Interviewer: How does a binder hold a site that mixes strand edges, which offer backbone hydrogen bonds, with greasy side chains and charged lysines? The target is a DUF7446 family protein from Enterobacterales.

Target sequence: MANPITLGYSPLTGKIYAGRSKPAKGMAEGVRIFTADKFDVTDQAIGIVADKLAHDGKPIKWIYVDGRVMTLSVVITEPQQEAHHIVKG

Starting 92-residue minibinder: DFFNFFIDYDELIRELRKMSEAEVRRFLRRLAGDGAEALIERFIELYRDVKRGLIVDEASKFRVAMVYSRLLGRRRANNTGGSPSALRRIDQ

This is the structural model for those sequences.
Amino acid sequence: MANPITLGYSPLTGKIYAGRSKPAKGMAEGVRIFTADKFDVTDQAIGIVADKLAHDGKPIKWIYVDGRVMTLSVVITEPQQEAHHIVKG
Amino acid sequence: DFFNFFIDYDELIRELRKMSEAEVRRFLRRLAGDGAEALIERFIELYRDVKRGLIVDEASKFRVAMVYSRLLGRRRANNTGGSPSALRRIDQ
Repeated sequence: MANPITLGYSPLTGKIYAGRSKPAKGMAEGVRIFTADKFDVTDQAIGIVADKLAHDGKPIKWIYVDGRVMTLSVVITEPQQEAHHIVKG
Repeated sequence: DFFNFFIDYDELIRELRKMSEAEVRRFLRRLAGDGAEALIERFIELYRDVKRGLIVDEASKFRVAMVYSRLLGRRRANNTGGSPSALRRIDQ
């Protein structure tokens, strides 16, 4: 039976990989090992997510149990855009 | 499922061989955060075995990977607020 193709991150290399993987016995939850070739998809994955966020026009938000909020968003900045300096005492 | 980490045993050993002990300590502190010093020191003992050329069979690579995975588990817990199921999507 073929193991599923999954995406995962390696903090050691800084890369996002795709490949067939399985949970690693005796290891922490969320840790997987590759069972076949793995592919560095870092730029593709980031690019596709950025394009989706730009198209959708709204950020993605998650909330932790302790109330912290994680926000993922995209900003496309126009050339030579100035910061507004309109609030003065 | 949201925070999948991968370990490739040969890649792990190969990357560790390229790093100094100071670099490994810095990486692990950034990875696992405060409170992981005992686990980091346990990993450093294994890292020294890697540098000595003692980590050559799959069982020894697995032992290195197992301790590394506990450090990844601490990172995952930090990302989820201490529980794997604690992170909930709220953008509606």

Designer: The binder's first strand pairs with target Tyr9, Gly30 and Arg32, its second strand runs beside target Trp62 and Ile63, and its helices cover the loops around target Pro11 and Met27. All structures and outcomes here are computed, not measured.

Interviewer: Taking that as our reference, what do the binder substitutions Phe5→Tyr and Phe6→Met do?

Designer: Phe5 rests on target Tyr9 and Pro11, while Phe6 covers a patch including target Gly8, Arg32 and Phe34. The variant is a better predicted binder and becomes the reference. Tyr5 keeps the same partners, and Met6 gives up target Leu7 and Tyr17, so the contacts don't explain the gain.

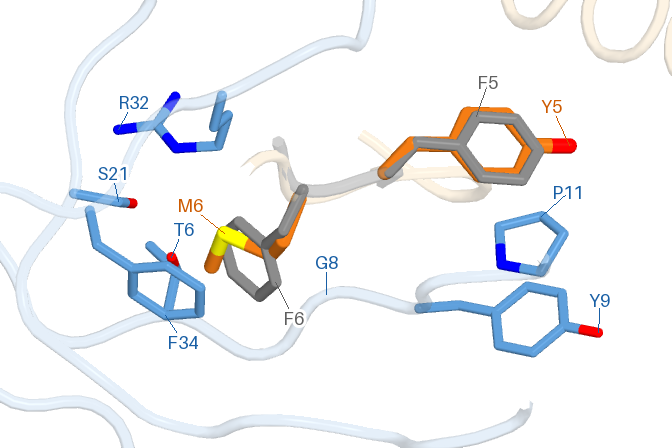
Phe5→Tyr and Phe6→Met near target Tyr9, Pro11 and Phe34, with old side chains gray, new ones orange and target residues blue. Dashes in these pictures mark polar contacts in a single prediction; the text counts only contacts that most of the models share.

Interviewer: What about Tyr5→Val with Arg89→Tyr?

Designer: Tyr5 lies against target Tyr9 and Pro11, and Arg89 against target Ile60 and Trp62. This gives a far poorer predicted binder. Val5 loses target Tyr9, and Tyr89 only grazes target Ile60. Lost packing on either strand could be responsible.

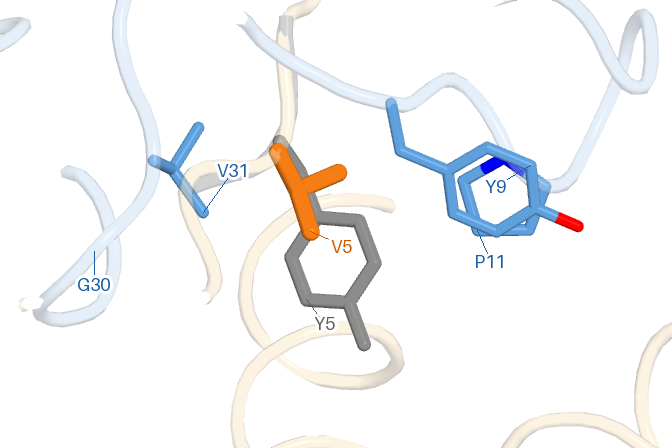
Tyr5→Val beside target Tyr9 and Pro11.

Interviewer: And Phe62→Arg, Asn79→Leu and Leu87→Ile?

Designer: Phe62 touches target Met27, Asn79's backbone bonds to target Tyr64, and Leu87 meets target Trp62 and Tyr64. The result is a better predicted binder, so all three carry forward. Arg62 hydrogen-bonds to the backbone of target Lys25, binder Met66 takes up target Met27, and the other two keep their partners. The rearranged loop contacts may help, though no substitution is isolated.

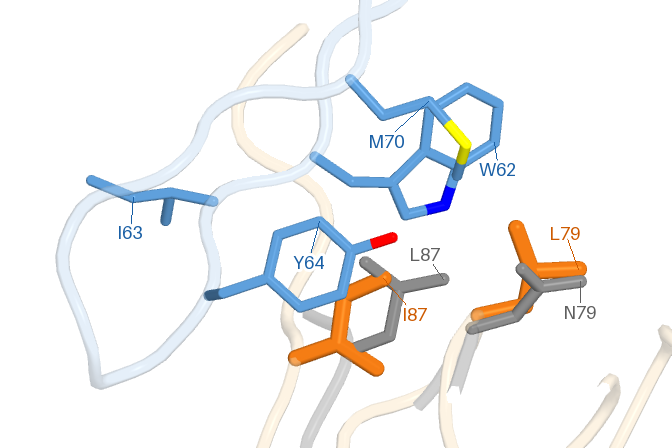
Leu87→Ile and Asn79→Leu near target Trp62 and Tyr64.

Interviewer: How do Met19→Leu and Ala86→Gly fare?

Designer: Met19 brushes target Leu12, and Ala86 pairs with target Val65 through the backbone. Predicted binding is about the same, and the reference stays. Both interactions persist, plausibly because neither depends much on the side chain.

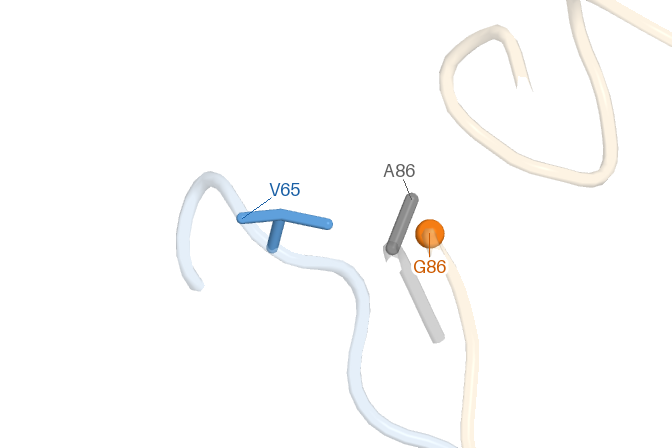
Ala86→Gly beside target Val65.

Interviewer: What happens with Asp8→Glu, Asn78→Glu and Ile90→Lys?

Designer: Asp8 forms a salt bridge with target Lys38, Asn78 skims target Tyr64, and Ile90 contacts target Lys61 and Ile63. It is a comparable predicted binder and isn't kept. Glu8 preserves the bridge and reaches more neighbours, while binder Met6 trades contacts. Lys90 retains isoleucine's partners, perhaps through its hydrocarbon stem.

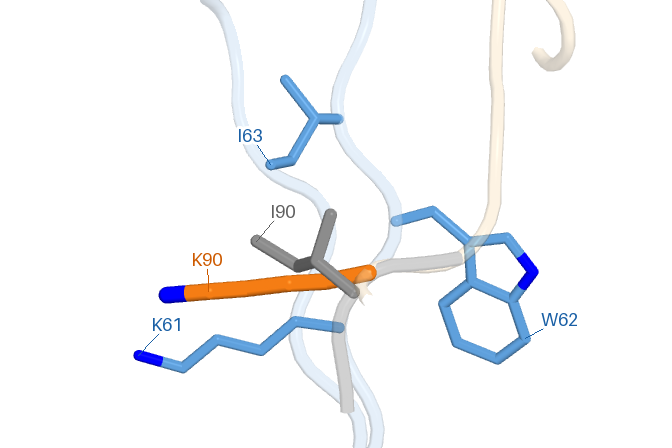
Ile90→Lys alongside target Lys61, Trp62 and Ile63.

Interviewer: And Arg63→Lys, Met66→Val and Ile87→Met?

Designer: Arg63 has no consistent partner, Met66 touches target Gly26 and Met27, and Ile87 sits against target Trp62 and Tyr64. The prediction hardly moves, leaving the reference in place. Lys63 stays free, Val66 keeps target Met27, and Met87 covers both rings, suggesting some latitude in hydrophobic shape.

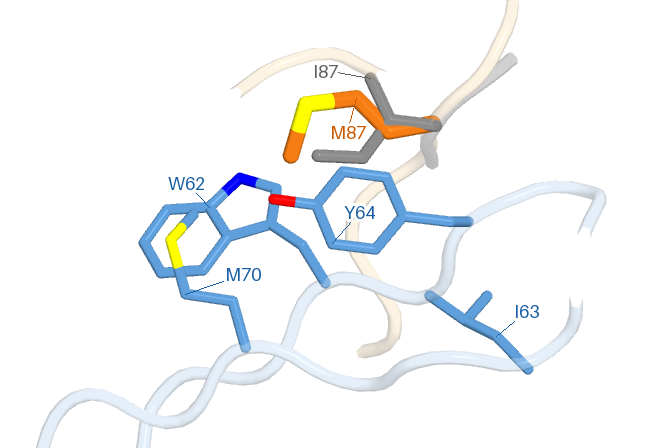
Ile87→Met beside target Trp62 and Tyr64.

Interviewer: What of Leu31→Tyr, Ala65→Phe and Arg89→Trp?

Designer: Leu31 meets target Pro11, Ala65 just reaches target Met27, and Arg89 lies on target Ile60 and Trp62. Together they make a much poorer predicted binder. Tyr31 and Trp89 keep those partners. Phe65 contacts target Ala24, Met27 and Ile33, while binder Tyr9 loses target Met27. Crowding by the larger rings is possible, but the contacts don't settle it.

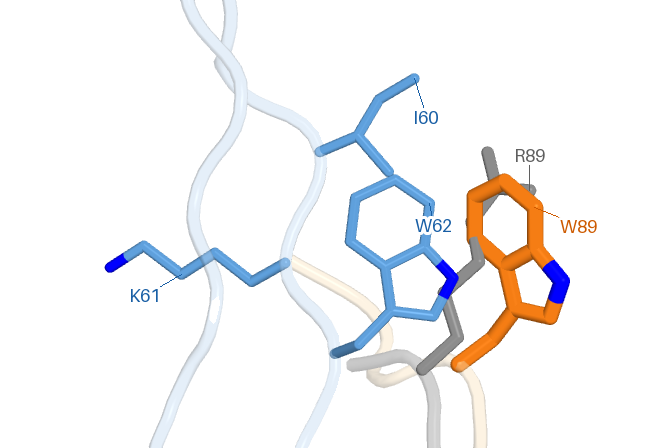
Arg89→Trp near target Ile60 and Trp62.

Interviewer: Suppose we take Phe3→Ile, Met66→Phe and Arg70→Tyr?

Designer: Phe3 touches target Met70, Met66 covers target Gly26 and Met27, and Arg70 grazes target Ala28. This is neither a better nor a poorer predicted binder, and it is set aside. Ile3 and Phe66 lose their methionine partners, while Tyr70 bonds to target Gly26's backbone and leans on target Met27 and Ala28. Gains and losses may cancel.

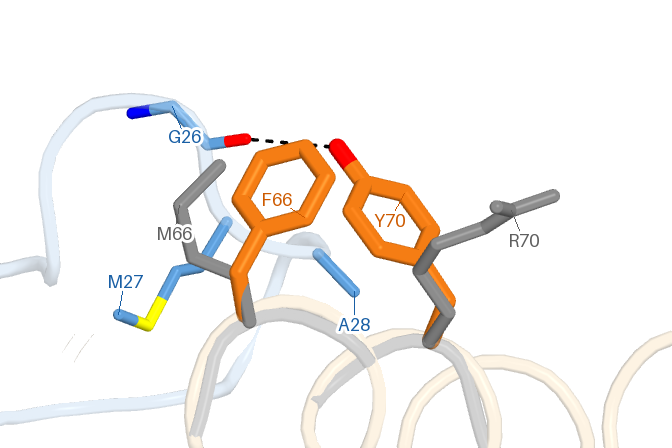
Met66→Phe and Arg70→Tyr by target Gly26, Met27 and Ala28.

Interviewer: How about Arg75→Lys with Leu79→Phe?

Designer: Arg75 makes no lasting contact, and Leu79's backbone bonds to target Tyr64. The pair yields a better predicted binder, our new reference. Lys75 reaches target Pro11, and Phe79 adds target Met70 while keeping the bond. Either could help by burying more nonpolar surface.

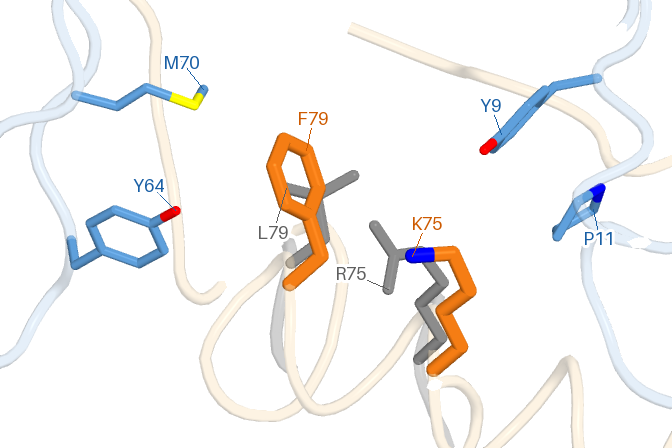
Arg75→Lys and Leu79→Phe with target Pro11, Tyr64 and Met70.

Interviewer: And Phe27→Val with Phe79→Ile?

Designer: Phe27 covers target Pro11 and Leu12, and Phe79 engages target Tyr64 and Met70. The variant is a poorer predicted binder. Ile79 keeps both partners, but Val27 scarcely reaches its own. That points toward the shortened side chain at 27, without clearing Ile79.

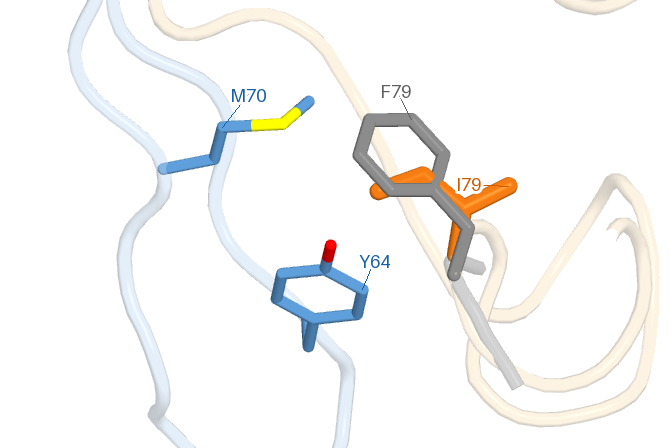
Phe79→Ile beside target Tyr64 and Met70.

Interviewer: What follows from Phe3→Ile and Ile7→Asn?

Designer: Phe3 now only brushes target Gly30. Ile7 nestles against target Val31 and Ile33, with backbone bonds to target Arg32 and Phe34. A far poorer predicted binder results. Asn7 bonds to target Ser10 instead, and the strand slips, pairing Ile3 with target Tyr9 and binder Asn4 with target Arg32. Since Ile3 appears in an earlier neutral variant, the likelier cause is a polar residue in a hydrophobic slot.

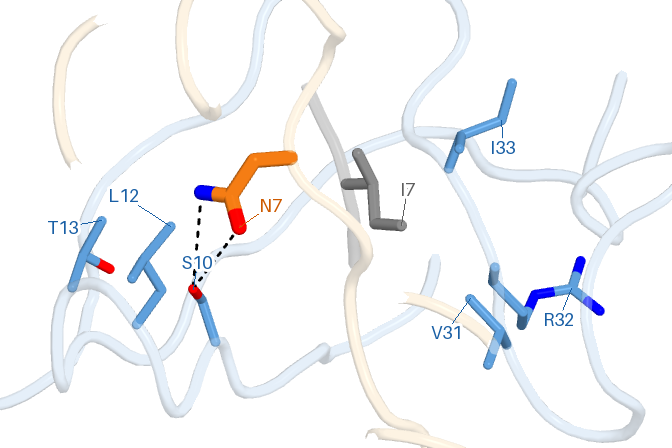
Ile7→Asn among target Ser10, Leu12, Val31 and Ile33.

Interviewer: What if Phe27→Val comes with Tyr68→Asn?

Designer: Both old rings face target Pro11 and Leu12, Phe27 closely and Tyr68 lightly. This is a much poorer predicted binder. Val27 holds only target Leu12, and Asn68 finds no stable partner. Removing both rings probably leaves that loop poorly supported.

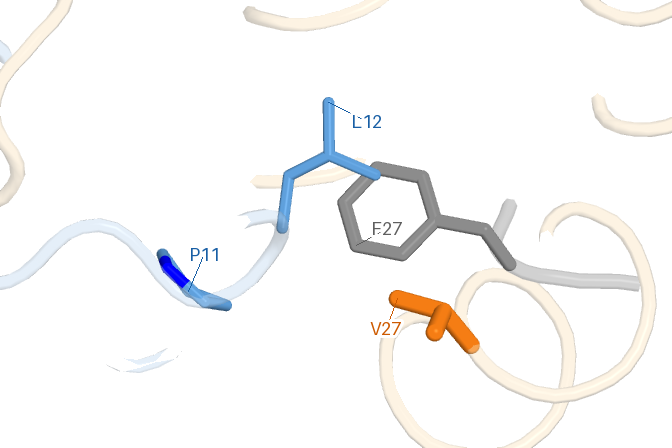
Phe27→Val facing target Pro11 and Leu12.

Interviewer: And Tyr5→Lys with Ile7→Leu?

Designer: Tyr5 contacts target Tyr9 and Pro11, and Ile7 contacts target Val31 and Ile33. The variant comes out a far poorer predicted binder. Lys5 keeps its partners, but Leu7 exchanges target Ile33 for Met27 and loses the backbone bond to target Phe34. Isoleucine's branching near the backbone favors strands, which may matter, as may the missing ring at 5.

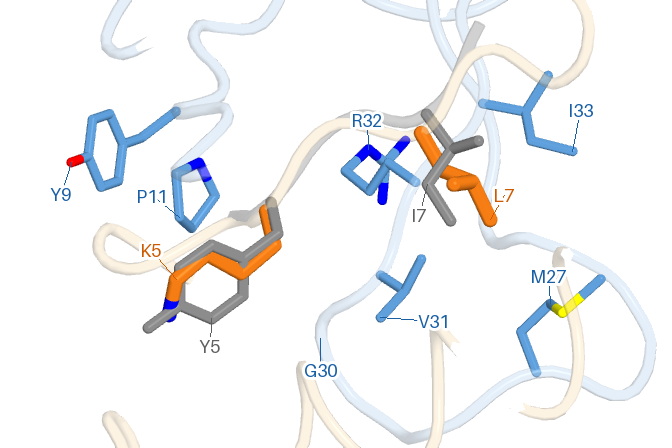
Tyr5→Lys and Ile7→Leu near target Tyr9, Pro11, Val31 and Ile33.

Interviewer: Where do Asp8→Met, Tyr68→Arg and Arg89→Glu lead?

Designer: Asp8 pairs with target Lys38, Tyr68 skims target Pro11 and Leu12, and Arg89 rests on target Ile60 and Trp62. They lead to a much poorer predicted binder. Its placement is too uncertain to read contacts from, so blaming the removed salt bridge or the altered charges is conjecture.

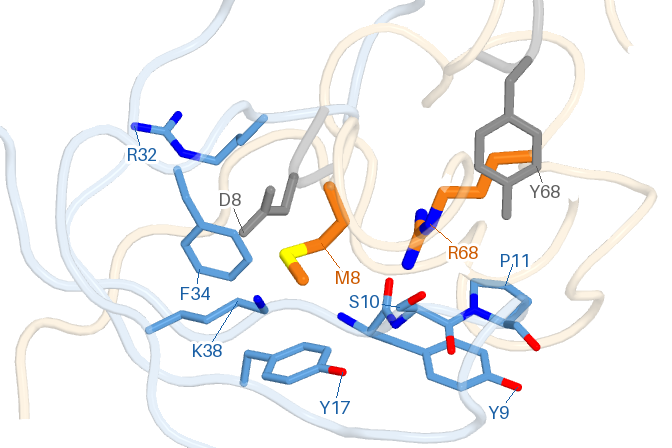
Asp8→Met and Tyr68→Arg, overlaid on the reference pose, with target Pro11 and Lys38.

Interviewer: What about Glu15→Phe, Leu31→Phe and Ala86→Ser?

Designer: Glu15 touches target Leu12 and Thr13, Leu31 touches target Pro11, and Ala86 meets target Val65. Predicted binding is essentially level, so the reference holds. Phe15 and Ser86 keep their partners while Phe31 disengages, hinting that the contact from 31 is dispensable here.

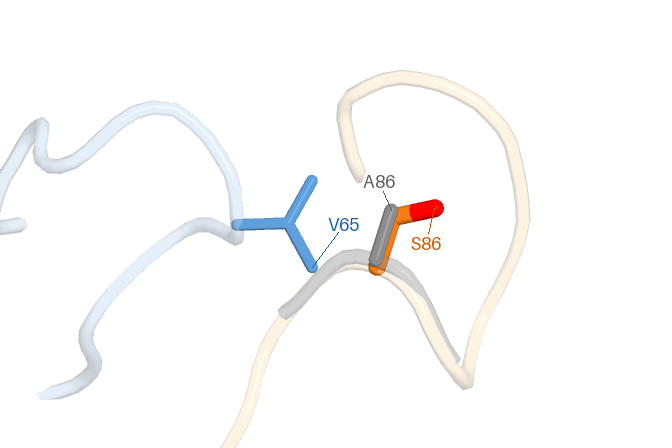
Ala86→Ser next to target Val65.

Interviewer: And Ile7→Val, Gly73→Phe and Ile90→Tyr?

Designer: Ile7 spans target Val31 and Ile33, Gly73 grazes target Ala28, and Ile90 lies along target Lys61 to Ile63. This makes a poorer predicted binder. Phe73 gains packing against target Ala28 and Glu29, and Tyr90 keeps its neighbours, but Val7 loses target Ile33 and the bond to target Phe34. Valine branches like isoleucine, so length probably matters too.

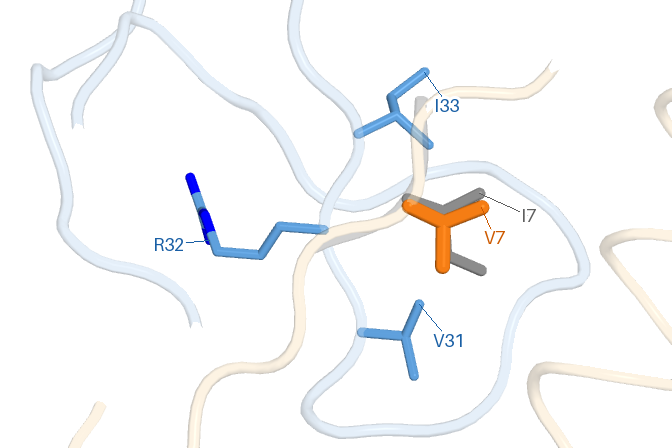
Ile7→Val beside target Val31, Arg32 and Ile33.

Interviewer: How do Glu15→Lys, Ser69→Asp and Arg88→Tyr compare?

Designer: Glu15 meets target Leu12 and Thr13, Ser69 tucks against target Met27 and Val31 while bonding to Ala28's backbone, and Arg88 pairs with target Ile63. The combination is a far poorer predicted binder. Lys15 loses target Thr13, Asp69 keeps the bond but loses target Val31, and Tyr88's contacts are unchanged. Burying a charge at 69 could be costly, as could reversing one at 15.

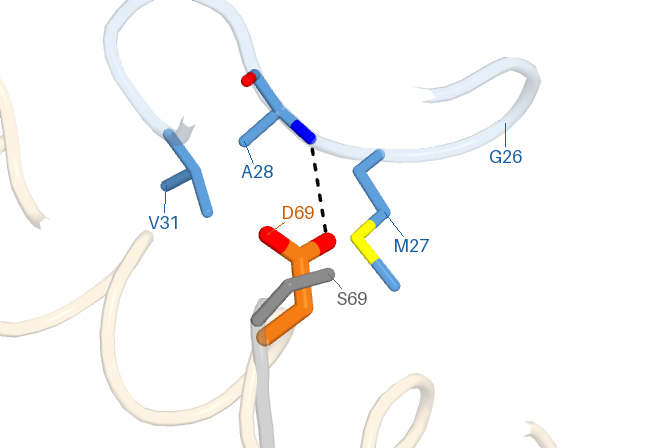
Ser69→Asp among target Met27, Ala28 and Val31.

Interviewer: What do Arg70→Asp, Ile87→Ser and Ile90→Glu do?

Designer: Arg70 brushes target Ala28, and the two isoleucines cover target Lys61 through Tyr64. The outcome is a poorer predicted binder. Asp70 and Ser87 lack steady partners, Glu90 turns to a salt bridge with target Lys58, and neighbouring contacts fall away. The second strand seems to loosen without its nonpolar side chains.

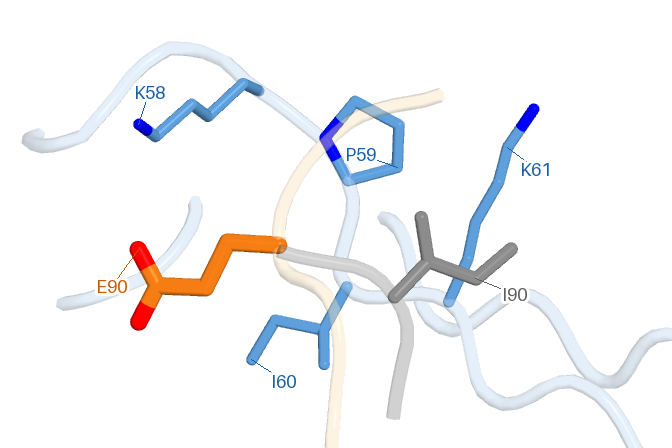
Ile90→Glu near target Lys58 and Lys61, with the reference overlaid on the variant's pose.

Interviewer: Which design is best overall?

Designer: The reference carrying Phe5→Tyr, Phe6→Met, Phe62→Arg, Arg75→Lys, Asn79→Phe (by way of leucine) and Leu87→Ile. It is a far better predicted binder than the start, with a confidently modelled interface.

Its sequence: DFFNYMIDYDELIRELRKMSEAEVRRFLRRLAGDGAEALIERFIELYRDVKRGLIVDEASKRRVAMVYSRLLGRKRANFTGGSPSAIRRIDQ

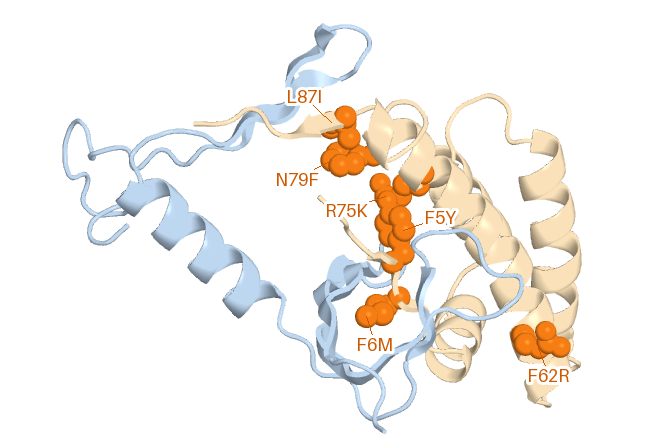
The final complex, with the target pale blue, the binder pale orange and side chains that differ from the start as orange spheres.

Interviewer: So what does this target want from a binder?

Designer: The predictions favor two paired strands backed by nonpolar packing, though grouped substitutions make each preference an inference. On the binder's first strand, that means an aromatic at 5 against target Tyr9 and Pro11, methionine at 6, and isoleucine at 7 spanning target Val31 and Ile33, followed by an acid at 8 for target Lys38. The second strand suits a hydrophobic residue at 87 against target Trp62 and Tyr64, with arginine retained at 89 and more freedom at 90.

From the helices, they favor phenylalanine at 27 and tyrosine at 68 near target Pro11 and Leu12, a small neutral residue at 69, and Lys75 together with Phe79. They argue against shrinking those rings, replacing Ile7 even with a close relative, adding several bulky residues at once, or putting polar groups where the target offers hydrophobic surface.